# Side-chain replacements in a minibinder against an FeS cluster biogenesis protein

The target was an FeS cluster biogenesis domain-containing protein from Bacillaceae, or possibly one domain of it.

Target sequence: MSVNITFTDAAKEMLTPIVAESGRQLKLKYDTNGCGCLVDGVPALWLVDEADEDDLAVETNFVPVLLERSRLIFFDETMTIDVKPGTTVFQLKSPGQMLNGHMPLVKVGSGDER

Starting binder sequence: SLFYMMLLKQMRLYRKFYKTFEEMKKEGNFDKKLLREIYKNFKERFKGKEKIFKKEIRELSKLWEELLNQ

Predicted starting complex, target first:
């Protein structure tokens, strides 16, 4: 039940100002309720204020990433977060497969007005 | 074939669940709340496939019950 996550230079470049401006944490959420097309769930990249009880912080070559301990199984042991060329949309890859080729950043739970 | 690819993918997923429960058993230091959540996720992912994976579901459920009752 361990994962290794690497950000590409393009992904770091795009996320650095977003993380710095918000001061919030990145989370790889596994949504089992479907995200458009799949009932068995898809990975999603979230920006969150706080870790949930089930969250585990995973060290990376960038910032730590939260993952749900109960859903680690649905991810691969080695993964890369990249940017879809020419876009602001992320991709989650593993060796030999694309886990999510259209993974926009989702801002969750921000109540900040200013 | 698409059916064969589905069987391989689902067996890979089953082995991940089984390995996870075996690791929890070996460590002996596990959260029963987490164990229940993982088992719930297993049942959800195998919903509708119970006939094809009857043996695998039986074996994992047995291991889960052993862990729950430790």
């Amino acid at each position: 039940m361990s994962v290794n996550i690497t950000f590409t230079d393009a992904a770091k470049e795009m996320l650095t100002p977003i993380v710095a401006e918000s001061g919030r944490q990145l989370k790889l959420k596994y949504d089992t309720n479907g995200c458009g097309c799949l009932v068995d769930g898809v990975p999603a990249l979230w920006l969150v204020d706080e870790a949930d009880e089930d969250d585990l912080a995973v060290e990376t070559n960038f910032v730590p990433v939260l993952l749900e301990r109960s859903r680690l199984i649905f991810f691969d042991e080695t993964m890369t977060i990249d940017v879809k060329p020419g876009t602001t949309v992320f991709q989650l890859k593993s060796p030999g497969q694309m886990l999510n080729g259209h993974m926009p950043l989702v801002k969750v739970g921000s109540g900040d007005e200013r | 074939s698409l059916f064969y690819m589905m069987l391989l993918k689902q067996m890979r997923l089953y082995r991940k669940f089984y390995k996870t429960f075996e690791e929890m058993k070996k460590e002996g230091n596990f959260d029963k709340k987490l164990l229940r959540e993982i088992y719930k996720n297993f049942k959800e992912r195998f919903k509708g496939k119970e006939k094809i994976f009857k043996k695998e579901i039986r074996e994992l459920s047995k291991l889960w019950e052993e862990l729950l009752n430790q």

All structures and binding effects described here were computed rather than measured.

## Trial 1. Ile38 to Ser

Changing Ile38 to Ser in helix 2 of the starting binder, the first parent, was predicted to weaken binding greatly. Ile38 had rested against target Ser70, and the variant could not be placed reliably on the target. A small, polar serine probably could not supply the same close fit.

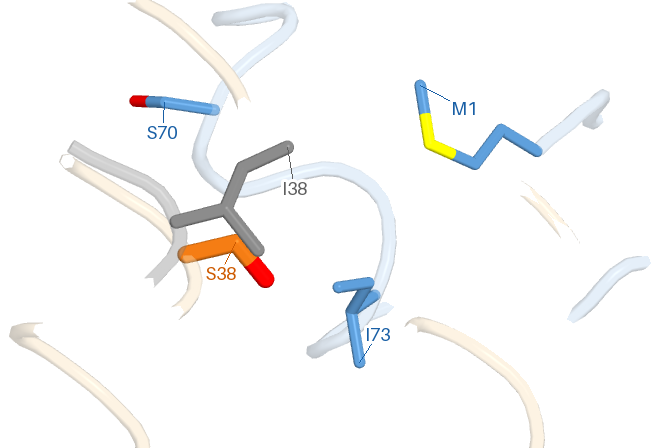
Ile38 to Ser, overlaid on the parent's pose, with the old side chain gray, the new one orange, and target Met1, Ser70 and Ile73 blue. In every panel, a dashed line is a polar contact in that particular model; the discussion ignores those that don't recur across predictions.

## Trial 2. Glu44 to Asp and Arg45 to Glu

With Glu44 to Asp and Arg45 to Glu in helix 2, computed binding went down sharply. Glu44 had only grazed target Thr32, whereas Arg45 had formed a salt bridge with target Asp40 and lain against target Phe74. No dependable complex emerged. Repulsion between the new glutamate and Asp40 is a plausible cause, although the replacements were not separated.

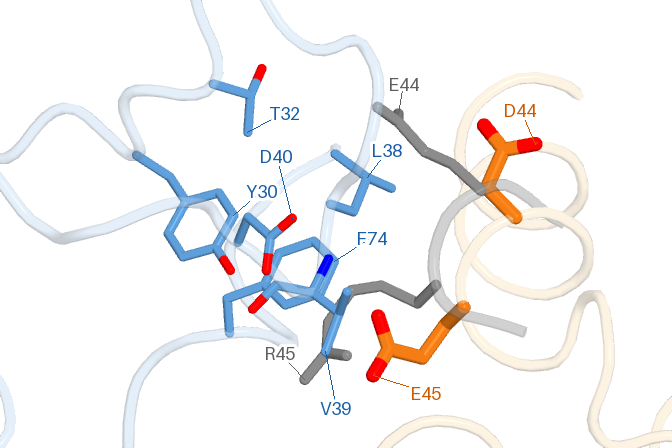
Arg45 to Glu and Glu44 to Asp, near target Thr32, Val39, Asp40 and Phe74.

## Trial 3. Leu34 to Thr and Arg45 to Gly

Leu34 to Thr with Arg45 to Gly, both in helix 2, was far inferior by the score. Leu34 had packed against target Arg69 and Ser70, which the shorter threonine may reach less well. Glycine offers no side chain to target Asp40 or Phe74 and tends to loosen helices. Either change could explain why the binder's placement became uncertain.

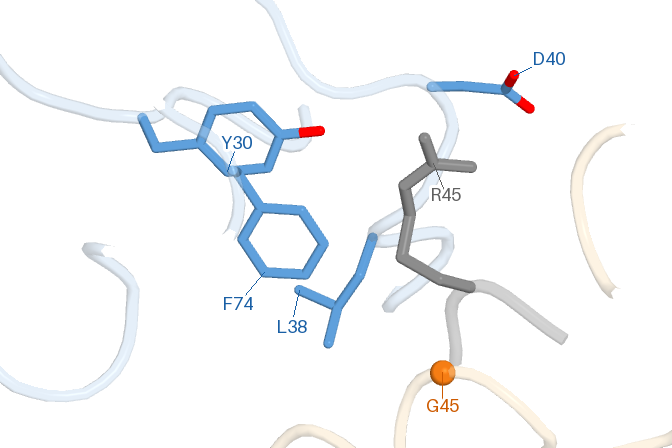
Arg45 to Gly, with target Tyr30, Leu38, Asp40 and Phe74.

## Trial 4. Leu13 to Gln and Arg45 to Asn

The combination of Leu13 to Gln in helix 1 and Arg45 to Asn underperformed the parent in silico. Both original side chains had touched target Phe74. Neutral amides would presumably cover that ring less well and could not keep the salt bridge to target Asp40, but there was no trustworthy model to confirm this.

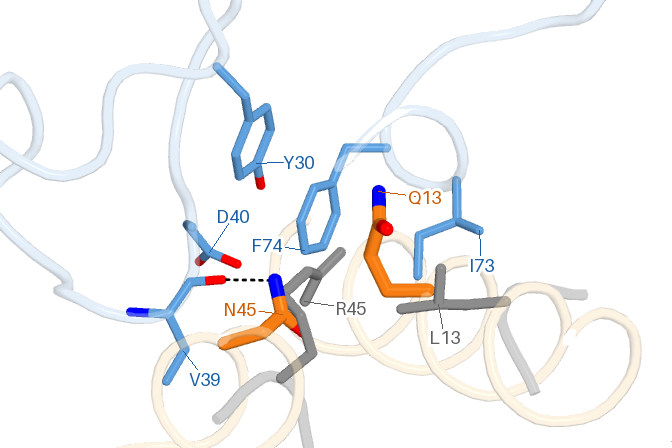
Arg45 to Asn and Leu13 to Gln, beside target Asp40, Ile73 and Phe74.

## Trial 5. Asn41 to Gln

Computed binding fell steeply with the single replacement Asn41 to Gln. From helix 2, Asn41 had hydrogen-bonded to the backbone of target Ser70 while touching target Phe74; the variant found no well-defined position. Glutamine carries the same amide one methylene farther out, so the site appears to demand a particular reach as well as a particular chemistry.

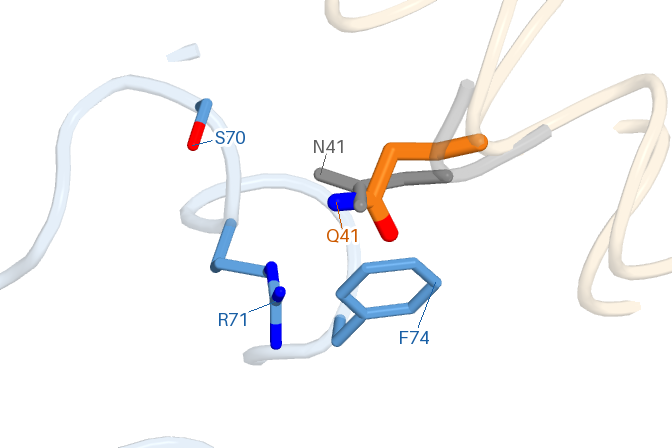
Asn41 to Gln, among target Ser70, Arg71 and Phe74.

## Trial 6. Lys49 to Phe

Lys49 to Phe, in the loop after helix 2, was predicted to strengthen binding, and this variant became the parent. Neither residue touched the target consistently, and the salt bridge from binder Arg12 to target Asp76 disappeared. The contacts did not explain the gain.

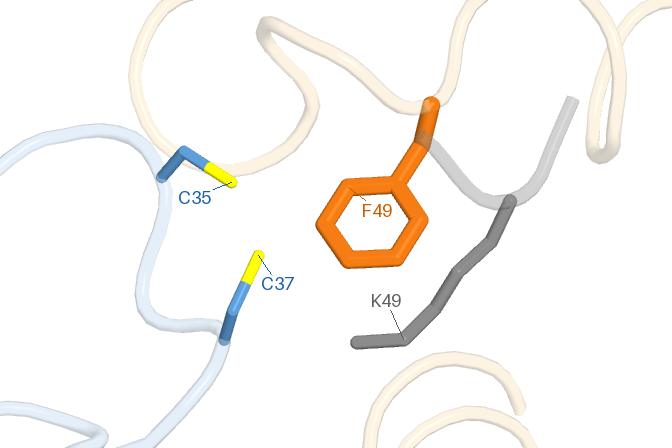
Lys49 to Phe, with target Cys35 and Cys37.

## Trial 7. Thr20 to Leu

Thr20 to Leu in helix 1 left computed binding essentially unchanged and was not kept. Both side chains lay against target Ile73, so the extra hydrocarbon apparently added little. Binder Arg12 regained its salt bridge to target Asp76, with no net benefit.

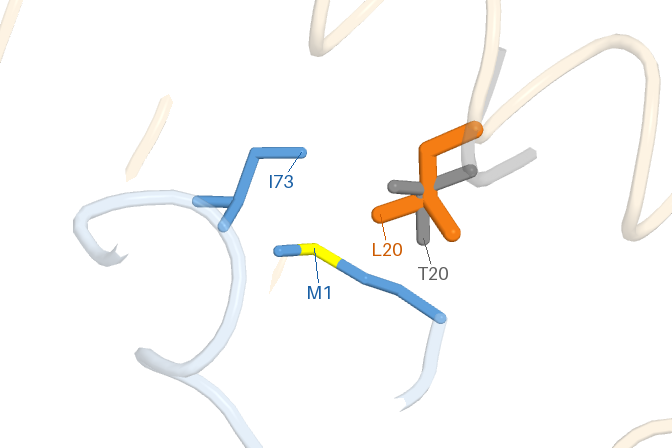
Thr20 to Leu, next to target Met1 and Ile73.

## Trial 8. Met6 to Glu and Asp31 to Arg

Met6 to Glu in helix 1, together with Asp31 to Arg in the following loop, underperformed in silico by a wide margin. Met6 had made no persistent contact, and Asp31 had only brushed target Arg69. The variant gave no reliable complex. An arginine at binder position 31 might repel Arg69, but such sparse contacts left the cause open.

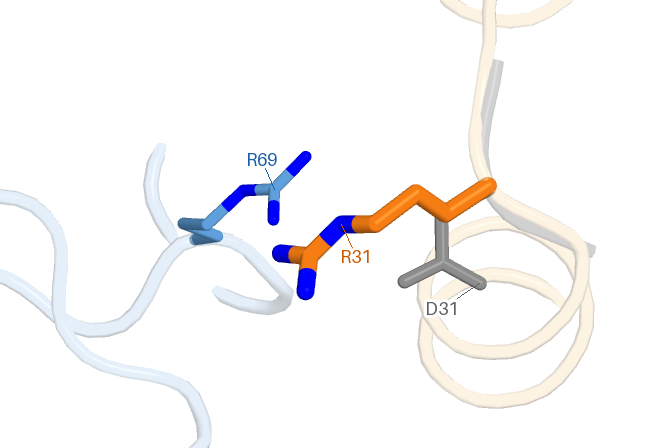
Asp31 to Arg, overlaid on the parent's pose near target Arg69.

## Trial 9. Asn41 to Gln and Glu44 to Lys

Pairing Asn41 to Gln with Glu44 to Lys was predicted to weaken binding severely. In this parent, Asn41 hydrogen-bonded to both the backbone and side chain of target Ser70, while Glu44 scarcely reached target Cys35. The binder's position became uncertain, as in trial 5, so the glutamine alone may have been enough to cause the loss.

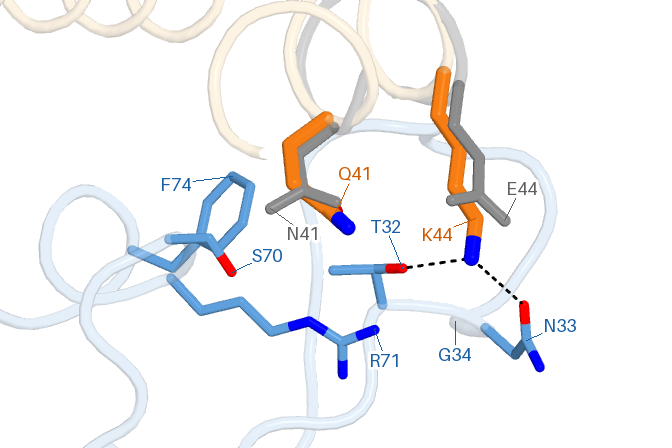
Asn41 to Gln and Glu44 to Lys, with target Thr32, Ser70, Arg71 and Phe74.

## Trial 10. Phe17 to Leu and Arg45 to Val

Computed binding went down with Phe17 to Leu in helix 1 and Arg45 to Val. Phe17 had spanned target Ile73 and Phe74, but leucine reached only Ile73. Valine still touched Phe74 but lacked the salt bridge to target Asp40.

The binder also shifted. Its Lys9 met target Val39 and its Leu13 met Ile73, while its Thr20 and Asn41 lost their packing against Ile73 and Phe74, respectively. The new contacts apparently did not make up for the old.

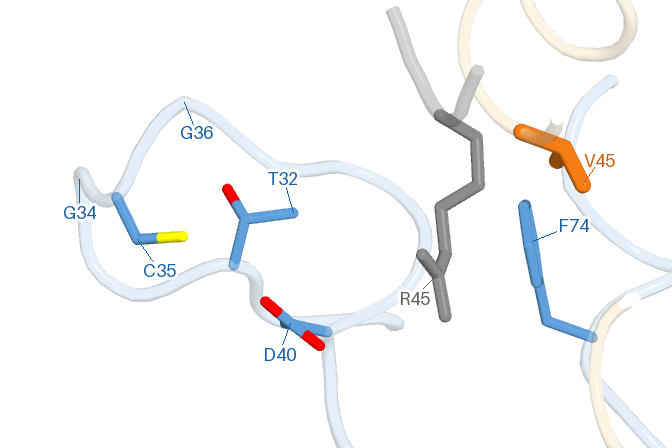
Arg45 to Val, near target Cys35, Asp40 and Phe74.

## Trial 11. Leu13 to Met and Asn41 to Gln

A variant carrying Leu13 to Met and Asn41 to Gln was markedly inferior by the score. Both original residues had bordered target Phe74. Like the other Gln41 variants, this one could not be positioned with confidence, which suggested disrupted hydrogen bonding to target Ser70 and said little about methionine.

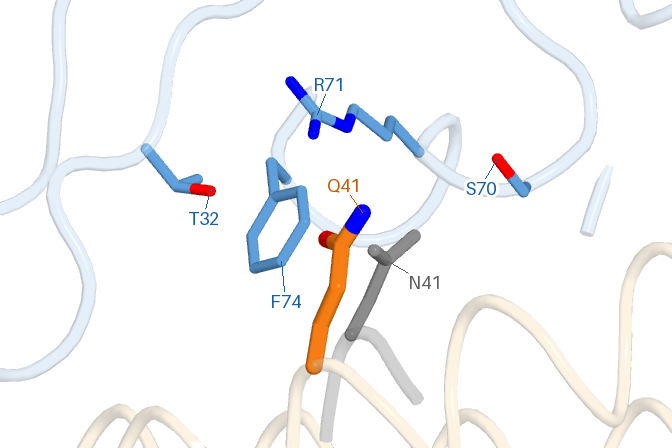
Asn41 to Gln, overlaid on the parent's pose with target Thr32, Ser70, Arg71 and Phe74.

## Trial 12. Leu68 to Met

Leu68 to Met, near the end of helix 3, outperformed the parent in silico and was carried forward alongside Phe49. Neither side chain made lasting contact with the target, and binder Asn41 lost its hydrogen bond to the side chain of target Ser70. Nothing in these contacts accounted for the improvement.

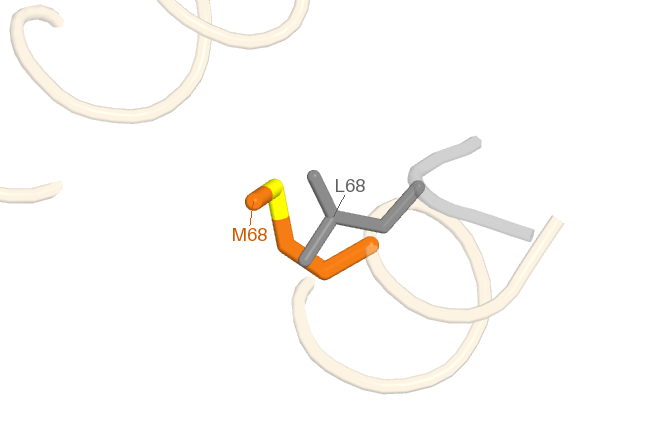
Leu68 to Met, with no target residue close enough to show.

## Trial 13. Ile38 to Lys

Ile38 to Lys sent computed binding far down. The isoleucine had packed against target Ser70, and without it no convincing complex formed. Since both a small polar residue and a long charged one fared poorly here, the position seems to favor compact hydrophobic bulk.

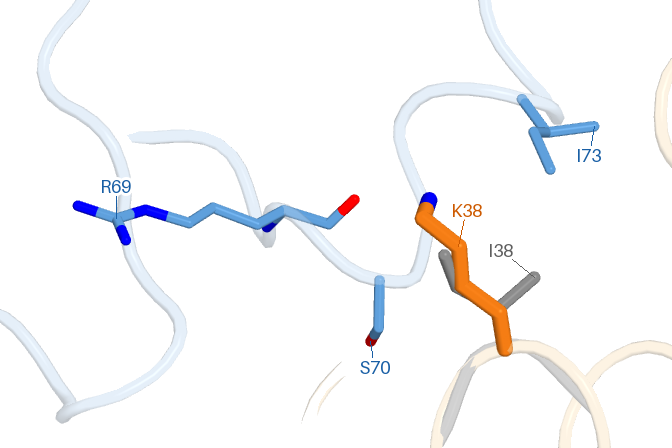
Ile38 to Lys, overlaid on the parent's pose beside target Arg69, Ser70 and Ile73.

## Trial 14. Leu13 to Met and Thr20 to Leu

Together, Leu13 to Met and Thr20 to Leu were superior by the score, and both entered the parent. Like their predecessors, Met13 lay against target Phe74 and Leu20 against target Ile73. Elsewhere, binder Lys9 gained a salt bridge to target Asp40, and binder Phe49 settled against target Val39.

Flexible, unbranched methionine may have let helix 1 seat more favorably. Leu20 alone had been neutral, but in an earlier parent, so the credit belongs to the pair.

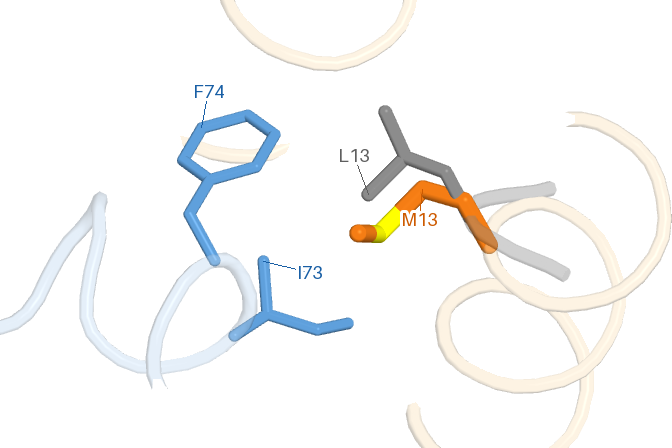
Leu13 to Met, with target Ile73 and Phe74.

## Trial 15. Met13 to Leu and Lys16 to Arg

Met13 to Leu with Lys16 to Arg, both in helix 1, was predicted to weaken binding greatly. Leucine still touched target Phe74, and arginine kept lysine's hydrogen bonds to the backbone of target Ile73 and Phe75. Farther away, however, binder Gln10, Arg45 and Phe49 all lost their packing against target Val39. These conservative changes may have altered how the binder sat, though neither was tested alone.

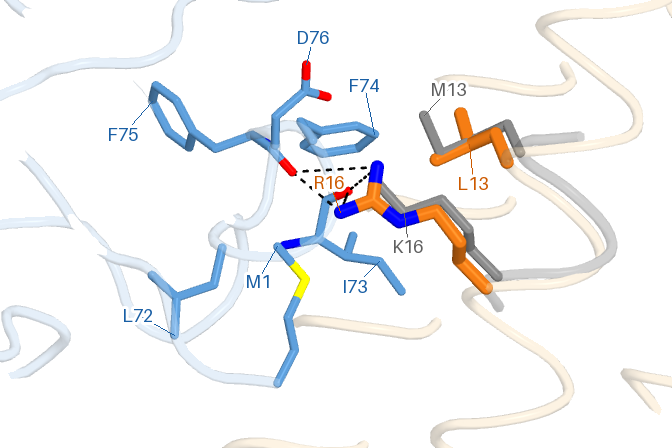
Lys16 to Arg and Met13 to Leu, along target Ile73, Phe74, Phe75 and Asp76.

## Trial 16. Phe17 to Tyr and Lys33 to Tyr

The variant with Phe17 to Tyr and Lys33 to Tyr heavily underperformed in silico. Phe17 had covered target Ile73 and Phe74, a nonpolar patch where a hydroxyl could be costly to bury. Lys33, in helix 2, had formed a salt bridge with target Glu53 that tyrosine cannot make. The resulting model was unreliable, and either replacement could have been responsible.

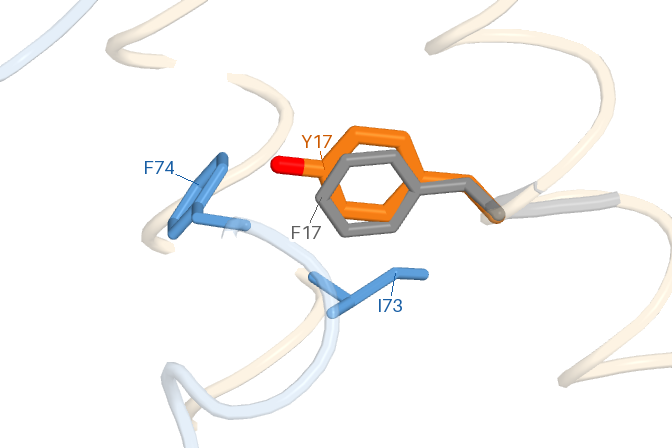
Phe17 to Tyr, overlaid on the parent's pose with target Ile73 and Phe74.

## Trial 17. Arg45 to Val

On its own, Arg45 to Val lowered computed binding sharply. Valine retained packing against target Val39 and Phe74, but lost arginine's salt bridge to target Asp40 and its hydrogen bond to the Val39 backbone. Binder Gln10, Phe17 and Ile38 also lost contacts, while binder Lys9, Met13 and Lys16 gained some. Hydrophobic contact alone seemed insufficient here, implying that arginine's reach and charged tip mattered.

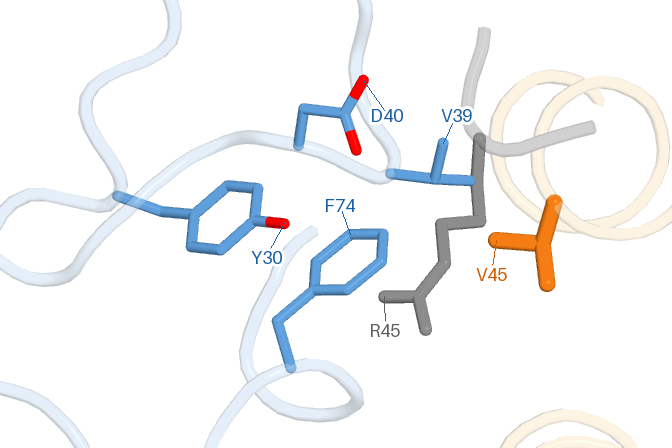
Arg45 to Val, among target Tyr30, Val39, Asp40 and Phe74.

## Trial 18. Leu34 to Val and Lys47 to Glu

Leu34 to Val with Lys47 to Glu was inferior by the score, and the parent was retained. The shorter valine kept contact with target Arg69 but no longer reached target Ser70. Binder position 47, in a loop, made no stable contact in either form. The lost packing is a plausible cause, although the charge reversal may have contributed.

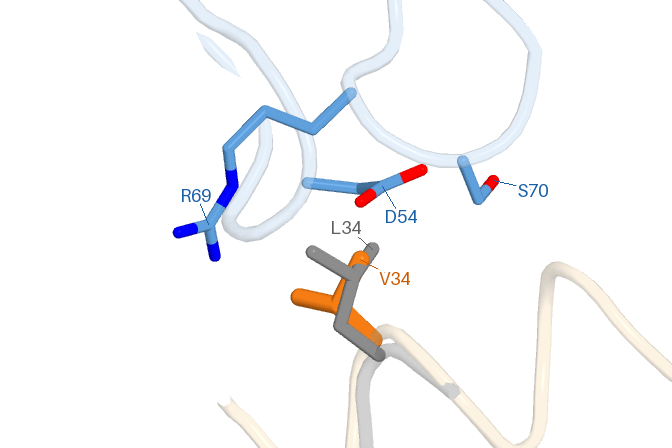
Leu34 to Val, near target Asp54, Arg69 and Ser70.

## The resulting design and the target's preferences

The best design came from trial 14. It carried Leu13 to Met, Thr20 to Leu, Lys49 to Phe and Leu68 to Met, far outperformed the starting binder in silico, and had a confidently predicted interface.

Final binder sequence: SLFYMMLLKQMRMYRKFYKLFEEMKKEGNFDKKLLREIYKNFKERFKGFEKIFKKEIRELSKLWEELMNQ

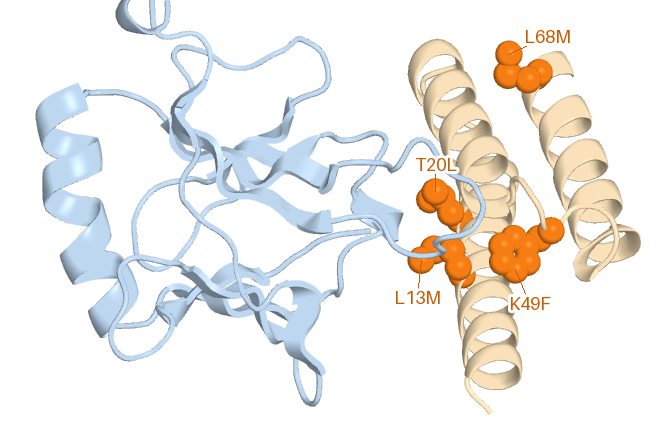
The whole final complex, with the target pale blue, the binder pale orange, and side chains that differ from the start as orange spheres.

The predictions favor a hydrophobic face on binder helix 1, with Met13, Phe17 and Leu20 covering the patch formed by target Ile73 and Phe74, and binder Lys16 hydrogen-bonding to the adjoining backbone. On helix 2, they favor aliphatic bulk at Leu34 and Ile38 and the short amide of Asn41, all meeting target Ser70, along with a long, positive Arg45 joining target Val39, Asp40 and Phe74. Single replacements give the firmest support for Ile38, Asn41 and Arg45.

Around this core, the best model pairs binder Lys9 and Lys33 with target Asp40 and Glu53, respectively, and surrounds target Val39 with binder Met6, Gln10 and Phe49. Binder Met68 is favored for reasons the contacts do not reveal.

The predictions argue against serine or lysine at binder position 38, a longer amide at 41, and giving up arginine at 45. Less certainly, because these changes came only in pairs, they also disfavor shortening Leu34, replacing Phe17, or exchanging Lys16 for arginine.